# Substitutions in a minibinder against the BEN domain of human BEN domain-containing protein 3

Target sequence: ASDHVVDTQDLTEFLDEASSPGEFAVFLLHRLFPELFDHRKLGEQYSCYGDGGKQELDPQRLQIIRNYTEIYFPDMQEEEAWLQQCAQRINDELEGLGLDA

Starting binder: SGEERRARQKEIRDLEKIVKAVEKRLPQLKVRIAELQDQLATGDSGGATRAQVERRLRKAQGKFPMLVAVKSNLHPRIARLKAL

Computed backbone of the complex, before any changes:
Amino acid sequence: ASDHVVDTQDLTEFLDEASSPGEFAVFLLHRLFPELFDHRKLGEQYSCYGDGGKQELDPQRLQIIRNYTEIYFPDMQEEEAWLQQCAQRINDELEGLGLDA
Amino acid sequence: SGEERRARQKEIRDLEKIVKAVEKRLPQLKVRIAELQDQLATGDSGGATRAQVERRLRKAQGKFPMLVAVKSNLHPRIARLKAL
């Protein structure tokens, strides 16, 4: 896969724009999974871990998202926090629900 | 090994750049918070509703401690990498 390396400028911009660890993870999702968000809307077929009968995200790229998120938001090392705040937010973004109003 | 050392030094440099960017952003955010507080106090928000200004203020006030925490978390990581 053409894993586009996330550079420090990207990370700085994502931290500046995000209001939560989940939003930060979503910026990384768009960066690392750009093929899922084009006109084909392939993201709708995926969830982080294949929940709801969907395909799971590439685990290597998801782990990159998780690693960066945990560096800046260490509370996300706890599995329940990661699932509730980041994974769920990623799943919402894949379905096209976006950020909550 | 030399490869491991070079990768570690790059990570240190990258993290230090992020710390510097956060340090630059924090005073800008303080200014923004003060501006939003003034808009609520005077009622002059340039067309934004009071509710919109209140939401913007809560977002900025939440972001400030988040970025402070990010900086605080990065310092010990950088120190550990430098000690290797």

Every structure here is modelled, and every binding outcome is a prediction drawn from those models rather than a measurement.

## Step 1: R25H, K59H and K63R

With R25H, K59H and K63R, the binder is predicted to fall far short of its parent, the starting design. In the parent, Arg25 on helix 1 forms a salt bridge with target Asp16. On helix 2, Lys59 rests against target Ser19, and Lys63 hydrogen-bonds to the backbone of target Asp16 and Ala18.

The variant cannot be placed reliably on the target, so its contacts are unknown. Histidine, shorter and mostly uncharged, may replace Arg25 poorly, but no substitution is isolated. The parent stays.

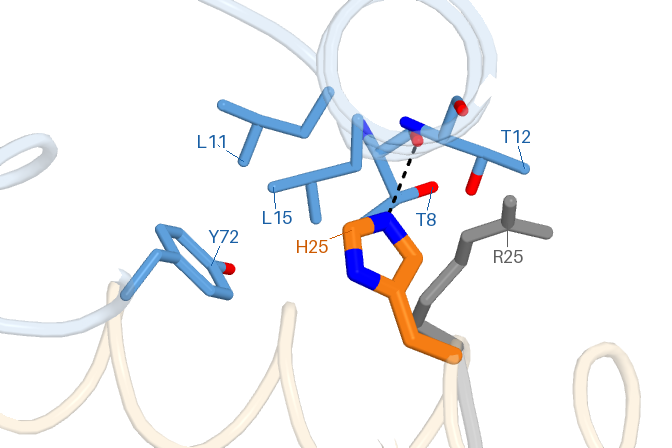
R25H near target Thr8, Leu11, Thr12, Leu15 and Tyr72, with the old binder laid onto the new pose, the old side chain gray, the new one orange and target residues blue. Each close-up shows one of several predicted models, with close polar atoms joined by dashes; the text goes by what most predictions agree on, which may be fewer bonds.

## Step 2: R25K, P65E and R77Y

Of the parent and the R25K/P65E/R77Y variant, the better predicted binder is the parent. Its Arg25 pairs with target Asp16, its Arg77 lies against target Ile71, and its Pro65 has no lasting target contact. The variant's placement is too uncertain for contacts to explain the loss, and it is dropped.

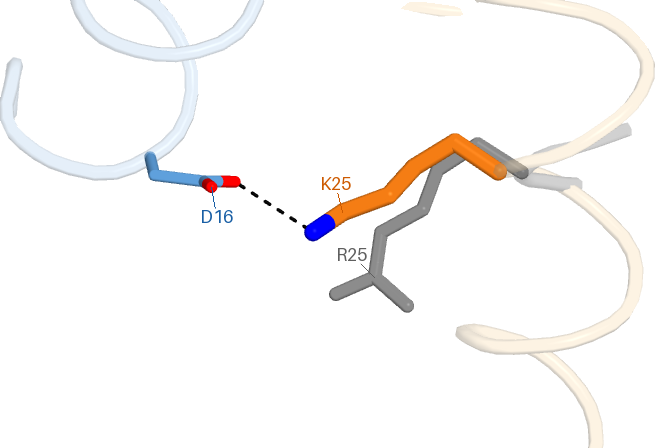
R25K near target Asp16, with the old binder laid onto the new pose.

## Step 3: L74I, R77L and L84M

For L74I, R77L and L84M, the computed verdict is strongly detrimental. In the parent, Leu74 meets target Tyr72 and Arg77 meets target Ile71, while the terminal Leu84 makes no steady contact. No dependable pose emerges for the variant. Reshaping two neighbouring contact residues may spoil the fit of helix 2, and none of the changes is kept.

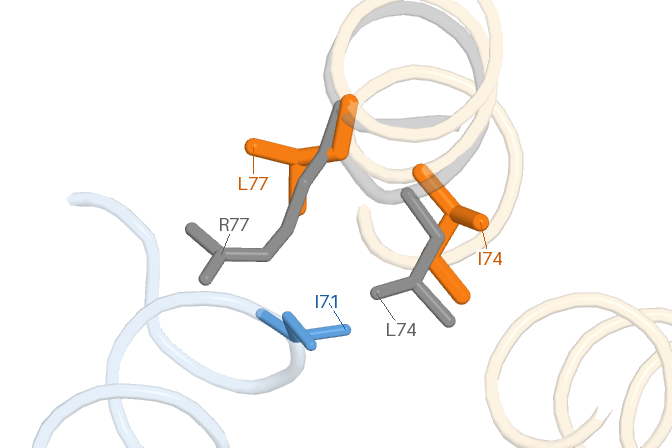
L74I and R77L near target Ile71, with the old binder laid onto the new pose.

## Step 4: K63A

Incorporating K63A is predicted to leave affinity about the same. Binder Lys63 donates hydrogen bonds to the backbone of target Asp16 and Ala18, whereas alanine only grazes target Ala18 and Ser19. Binder Lys59 trades its packing against target Ser19 for hydrogen bonds with that residue and the backbone of target Glu17, which may compensate. Lys63 stays.

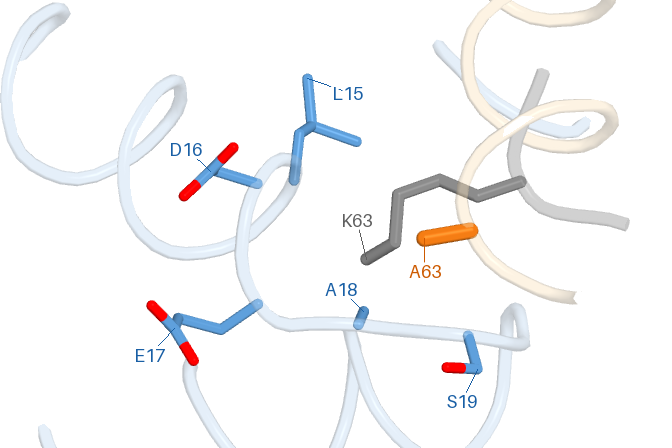
K63A beside target Leu15 through Ser19.

## Step 5: P76A and R77Y

The P76A/R77Y form is predicted to grip the target far more tightly. Binder position 76 has no steady target contact before or after, and Tyr77 lies against target Ile71 as arginine did. A few packing contacts elsewhere disappear, so the contacts alone do not explain the gain.

Proline lacks the backbone NH that a helix uses for hydrogen bonding, so alanine may steady helix 2. A tyrosine ring may also suit the nonpolar isoleucine. This step cannot separate the two effects, and the variant becomes the parent.

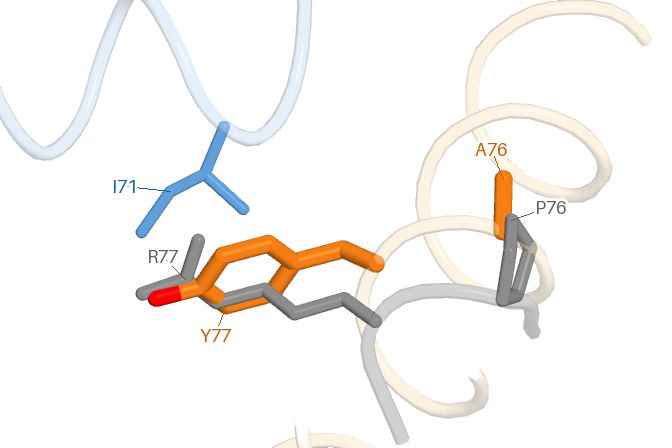
R77Y and P76A with target Ile71.

## Step 6: I18T and R25K

If I18T and R25K were made, binding would be expected to suffer. Binder Ile18 nestles against target Thr8, Leu11 and Tyr72; threonine gives these up for a hydrogen bond to target Thr12. Binder Lys25 keeps the salt bridge to target Asp16. The lost nonpolar packing is thus the likelier cause, and new contacts elsewhere apparently do not repay it. The parent stays.

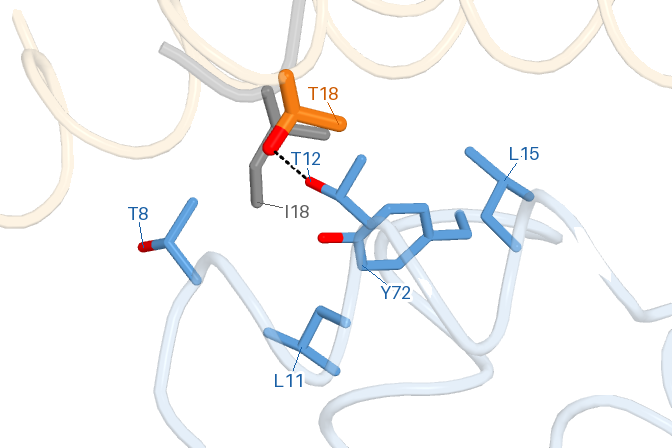
I18T among target Thr8, Leu11, Thr12, Leu15 and Tyr72.

## Step 7: D14N

With D14N, the binder slightly underperforms the parent in the prediction. Both aspartate and asparagine only brush target Thr8, and binder Arg25 adds packing against target Asp16. These contacts do not account for the small decline. Asp14 is retained.

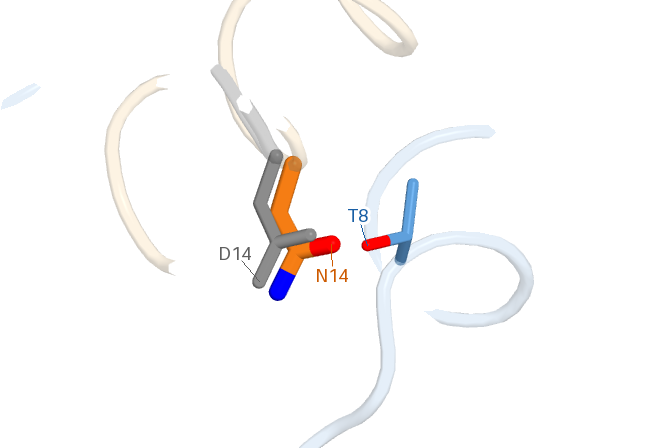
D14N beside target Thr8.

## Step 8: A76V and Y77R

Of the parent and the A76V/Y77R variant, neither is predicted to bind appreciably better. Binder Val76, like alanine, has no lasting target contact, and Arg77 takes over from tyrosine against target Ile71. Arginine returns without evident cost while proline is absent, which suggests that removing Pro76 supplied much of the gain in step 5. The parent keeps Ala76 and Tyr77.

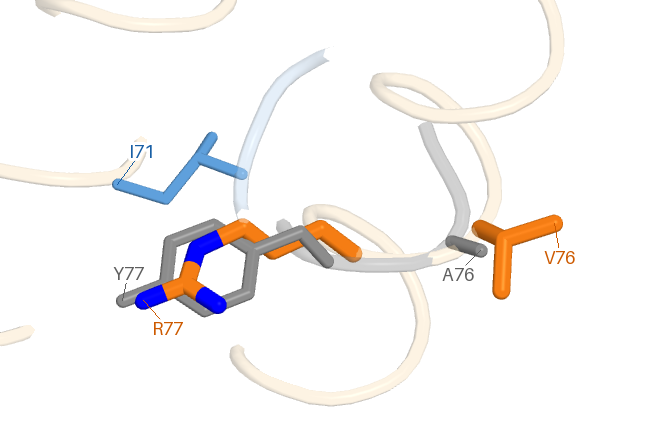
Y77R and A76V with target Ile71.

## Step 9: V70I and Y77W

For V70I with Y77W, the computed verdict is strongly detrimental. Binder position 70 still contacts target Leu15 and Phe73, and position 77 still contacts target Ile71. Binder Lys63 even gains contacts with target Glu17. Both new side chains are larger and may fit less comfortably, though the contacts show no clear cause. Neither is kept.

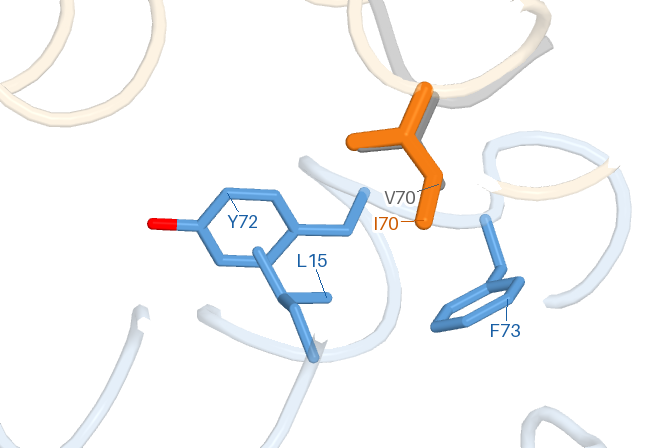
V70I near target Leu15, Tyr72 and Phe73.

## Step 10: R25K, K30E and A69S

Incorporating R25K, K30E and A69S is predicted to raise affinity slightly. Binder Lys25 preserves the salt bridge to target Asp16 and also packs against it, so either basic side chain can serve this carboxylate. Binder positions 30 and 69 make no steady target contact in either design. The gain cannot be assigned to one substitution, and all three enter the parent.

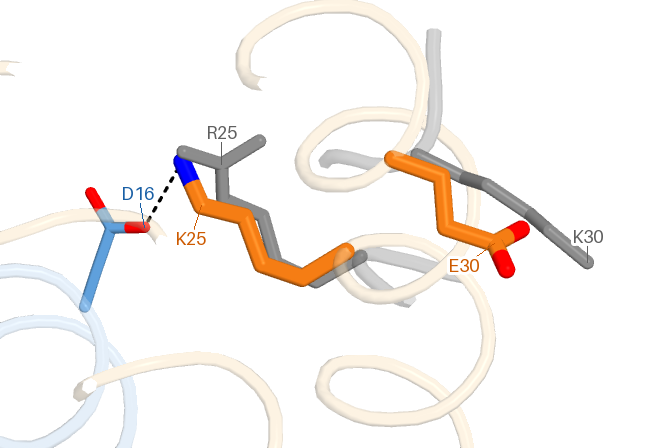
R25K and K30E with target Asp16.

## Step 11: P65E

The P65E form is modelled as holding the target slightly more tightly. Neither proline nor glutamate has a steady target contact, but the adjacent binder Met66 now reaches target Ala18. Removing another proline from helix 2 may help it settle against this target loop. Glu65 is carried forward.

The parent now contains every substitution from step 2. Their effect therefore seems to depend on the surrounding sequence, perhaps on the removal of Pro76.

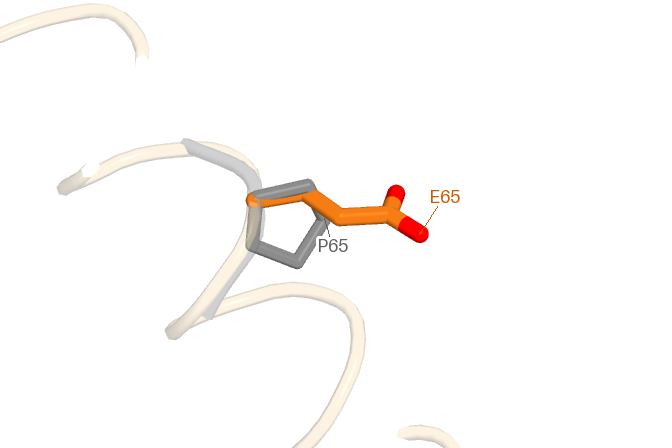
P65E, with no target residue close enough to draw.

## Step 12: Y77W

If Y77W were made alone, predicted binding would be compromised. Tryptophan lies against target Ile71 just as tyrosine does and finds no additional partner. Its bulky double ring may fit less well than tyrosine or flexible arginine, although the contacts do not show this. Tyr77 stays.

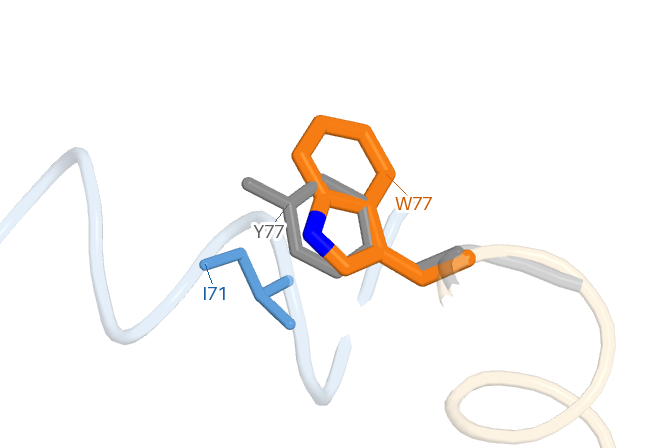
Y77W against target Ile71.

## Step 13: D14H and M66Y

With D14H and M66Y, the binder is predicted to perform far below the parent. Where binder Asp14 only skims target Thr8, histidine packs against it and forms a hydrogen bond. Binder Tyr66 keeps methionine's contacts with target Ala18, Ser19 and Phe73, adding Ser20 and a hydrogen bond to the Leu15 backbone.

The added contacts do not explain the loss. Rigid rings may introduce strain, or burying polar groups may cost more than their bonds return. Both substitutions are dropped.

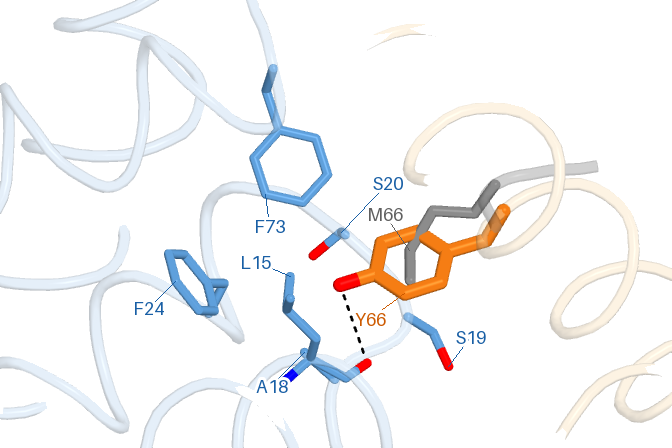
M66Y among target Leu15, Ala18, Ser19, Ser20, Phe24 and Phe73.

## Step 14: E30K and Y77R

Of the parent and the E30K/Y77R variant, the parent is the better predicted binder by a slight margin. Binder position 30 still has no steady target contact, and Arg77 replaces tyrosine against target Ile71. Contacts are gained elsewhere, with target Thr8 and Tyr72, so the cause is unclear. A mild preference for tyrosine or an effect of the added positive charge is possible. The parent stays.

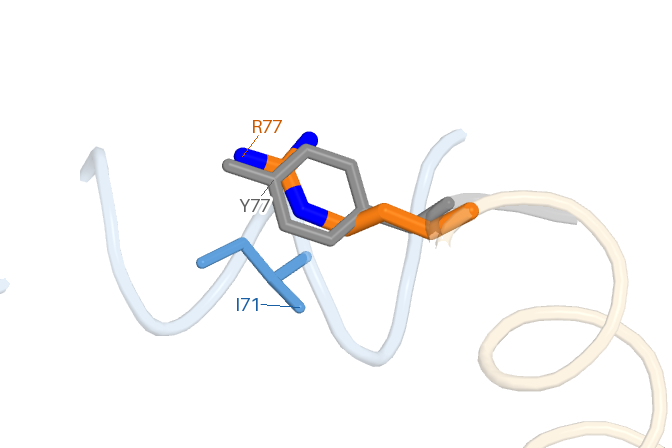
Y77R against target Ile71.

## Step 15: K10Y and Y77W

For K10Y with Y77W, the computed verdict is strongly detrimental. Binder position 10 has no lasting target contact as either residue, and position 77 remains against target Ile71. Tryptophan probably contributes, since it also loses alone in step 12. The larger drop hints at a further cost from K10Y that the contacts do not explain. Neither is kept.

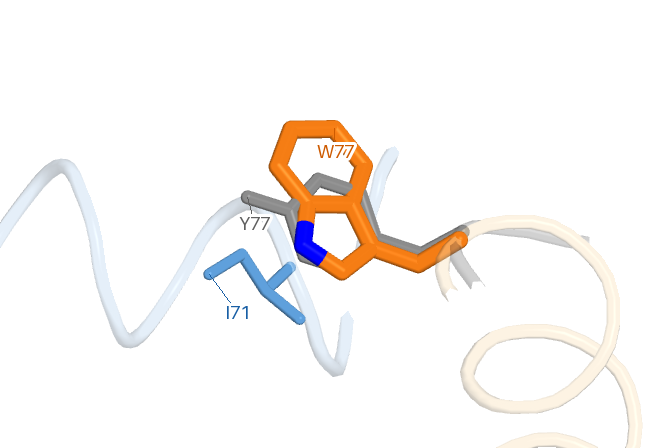
Y77W beside target Ile71.

## The final design and what the target wants

The best design overall comes from step 11. It carries R25K, K30E, P65E, A69S, P76A and R77Y, has a confidently modelled interface, and is predicted to bind far better than the start.

Final binder: SGEERRARQKEIRDLEKIVKAVEKKLPQLEVRIAELQDQLATGDSGGATRAQVERRLRKAQGKFEMLVSVKSNLHAYIARLKAL

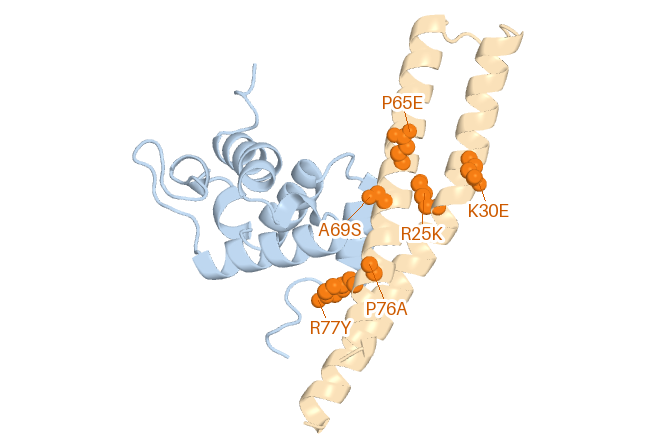
The final complex, with the target pale blue, the binder pale orange and side chains that differ from the start as orange spheres.

The predictions favor a largely nonpolar contact surface. Binder Ile18 covers target Thr8, Leu11 and Tyr72, and flexible Met66 fits against target Ala18, Ser19 and Phe73. Compact Val70 meets target Leu15 and Phe73, and Leu74 meets target Tyr72. At binder position 77, tyrosine suits target Ile71, with arginine close behind.

Around this surface, the favored designs keep lysine or arginine at position 25 for target Asp16, and Asn73 to bond with the target Tyr72 backbone and rest against Pro74. Binder Lys63 bonds to the target backbone, although alanine does about as well. The predictions also favor a helix 2 without prolines at 65 and 76, even though neither position steadily contacts the target.

They disfavor tryptophan at 77 and, slightly, asparagine at 14. Less certainly, because these changes came in combinations, they argue against polar threonine at 18, isoleucine at 70 or 74, leucine at 77, and rings at 10, 14, 25 or 66. Additional contacts alone do not reliably improve predicted binding.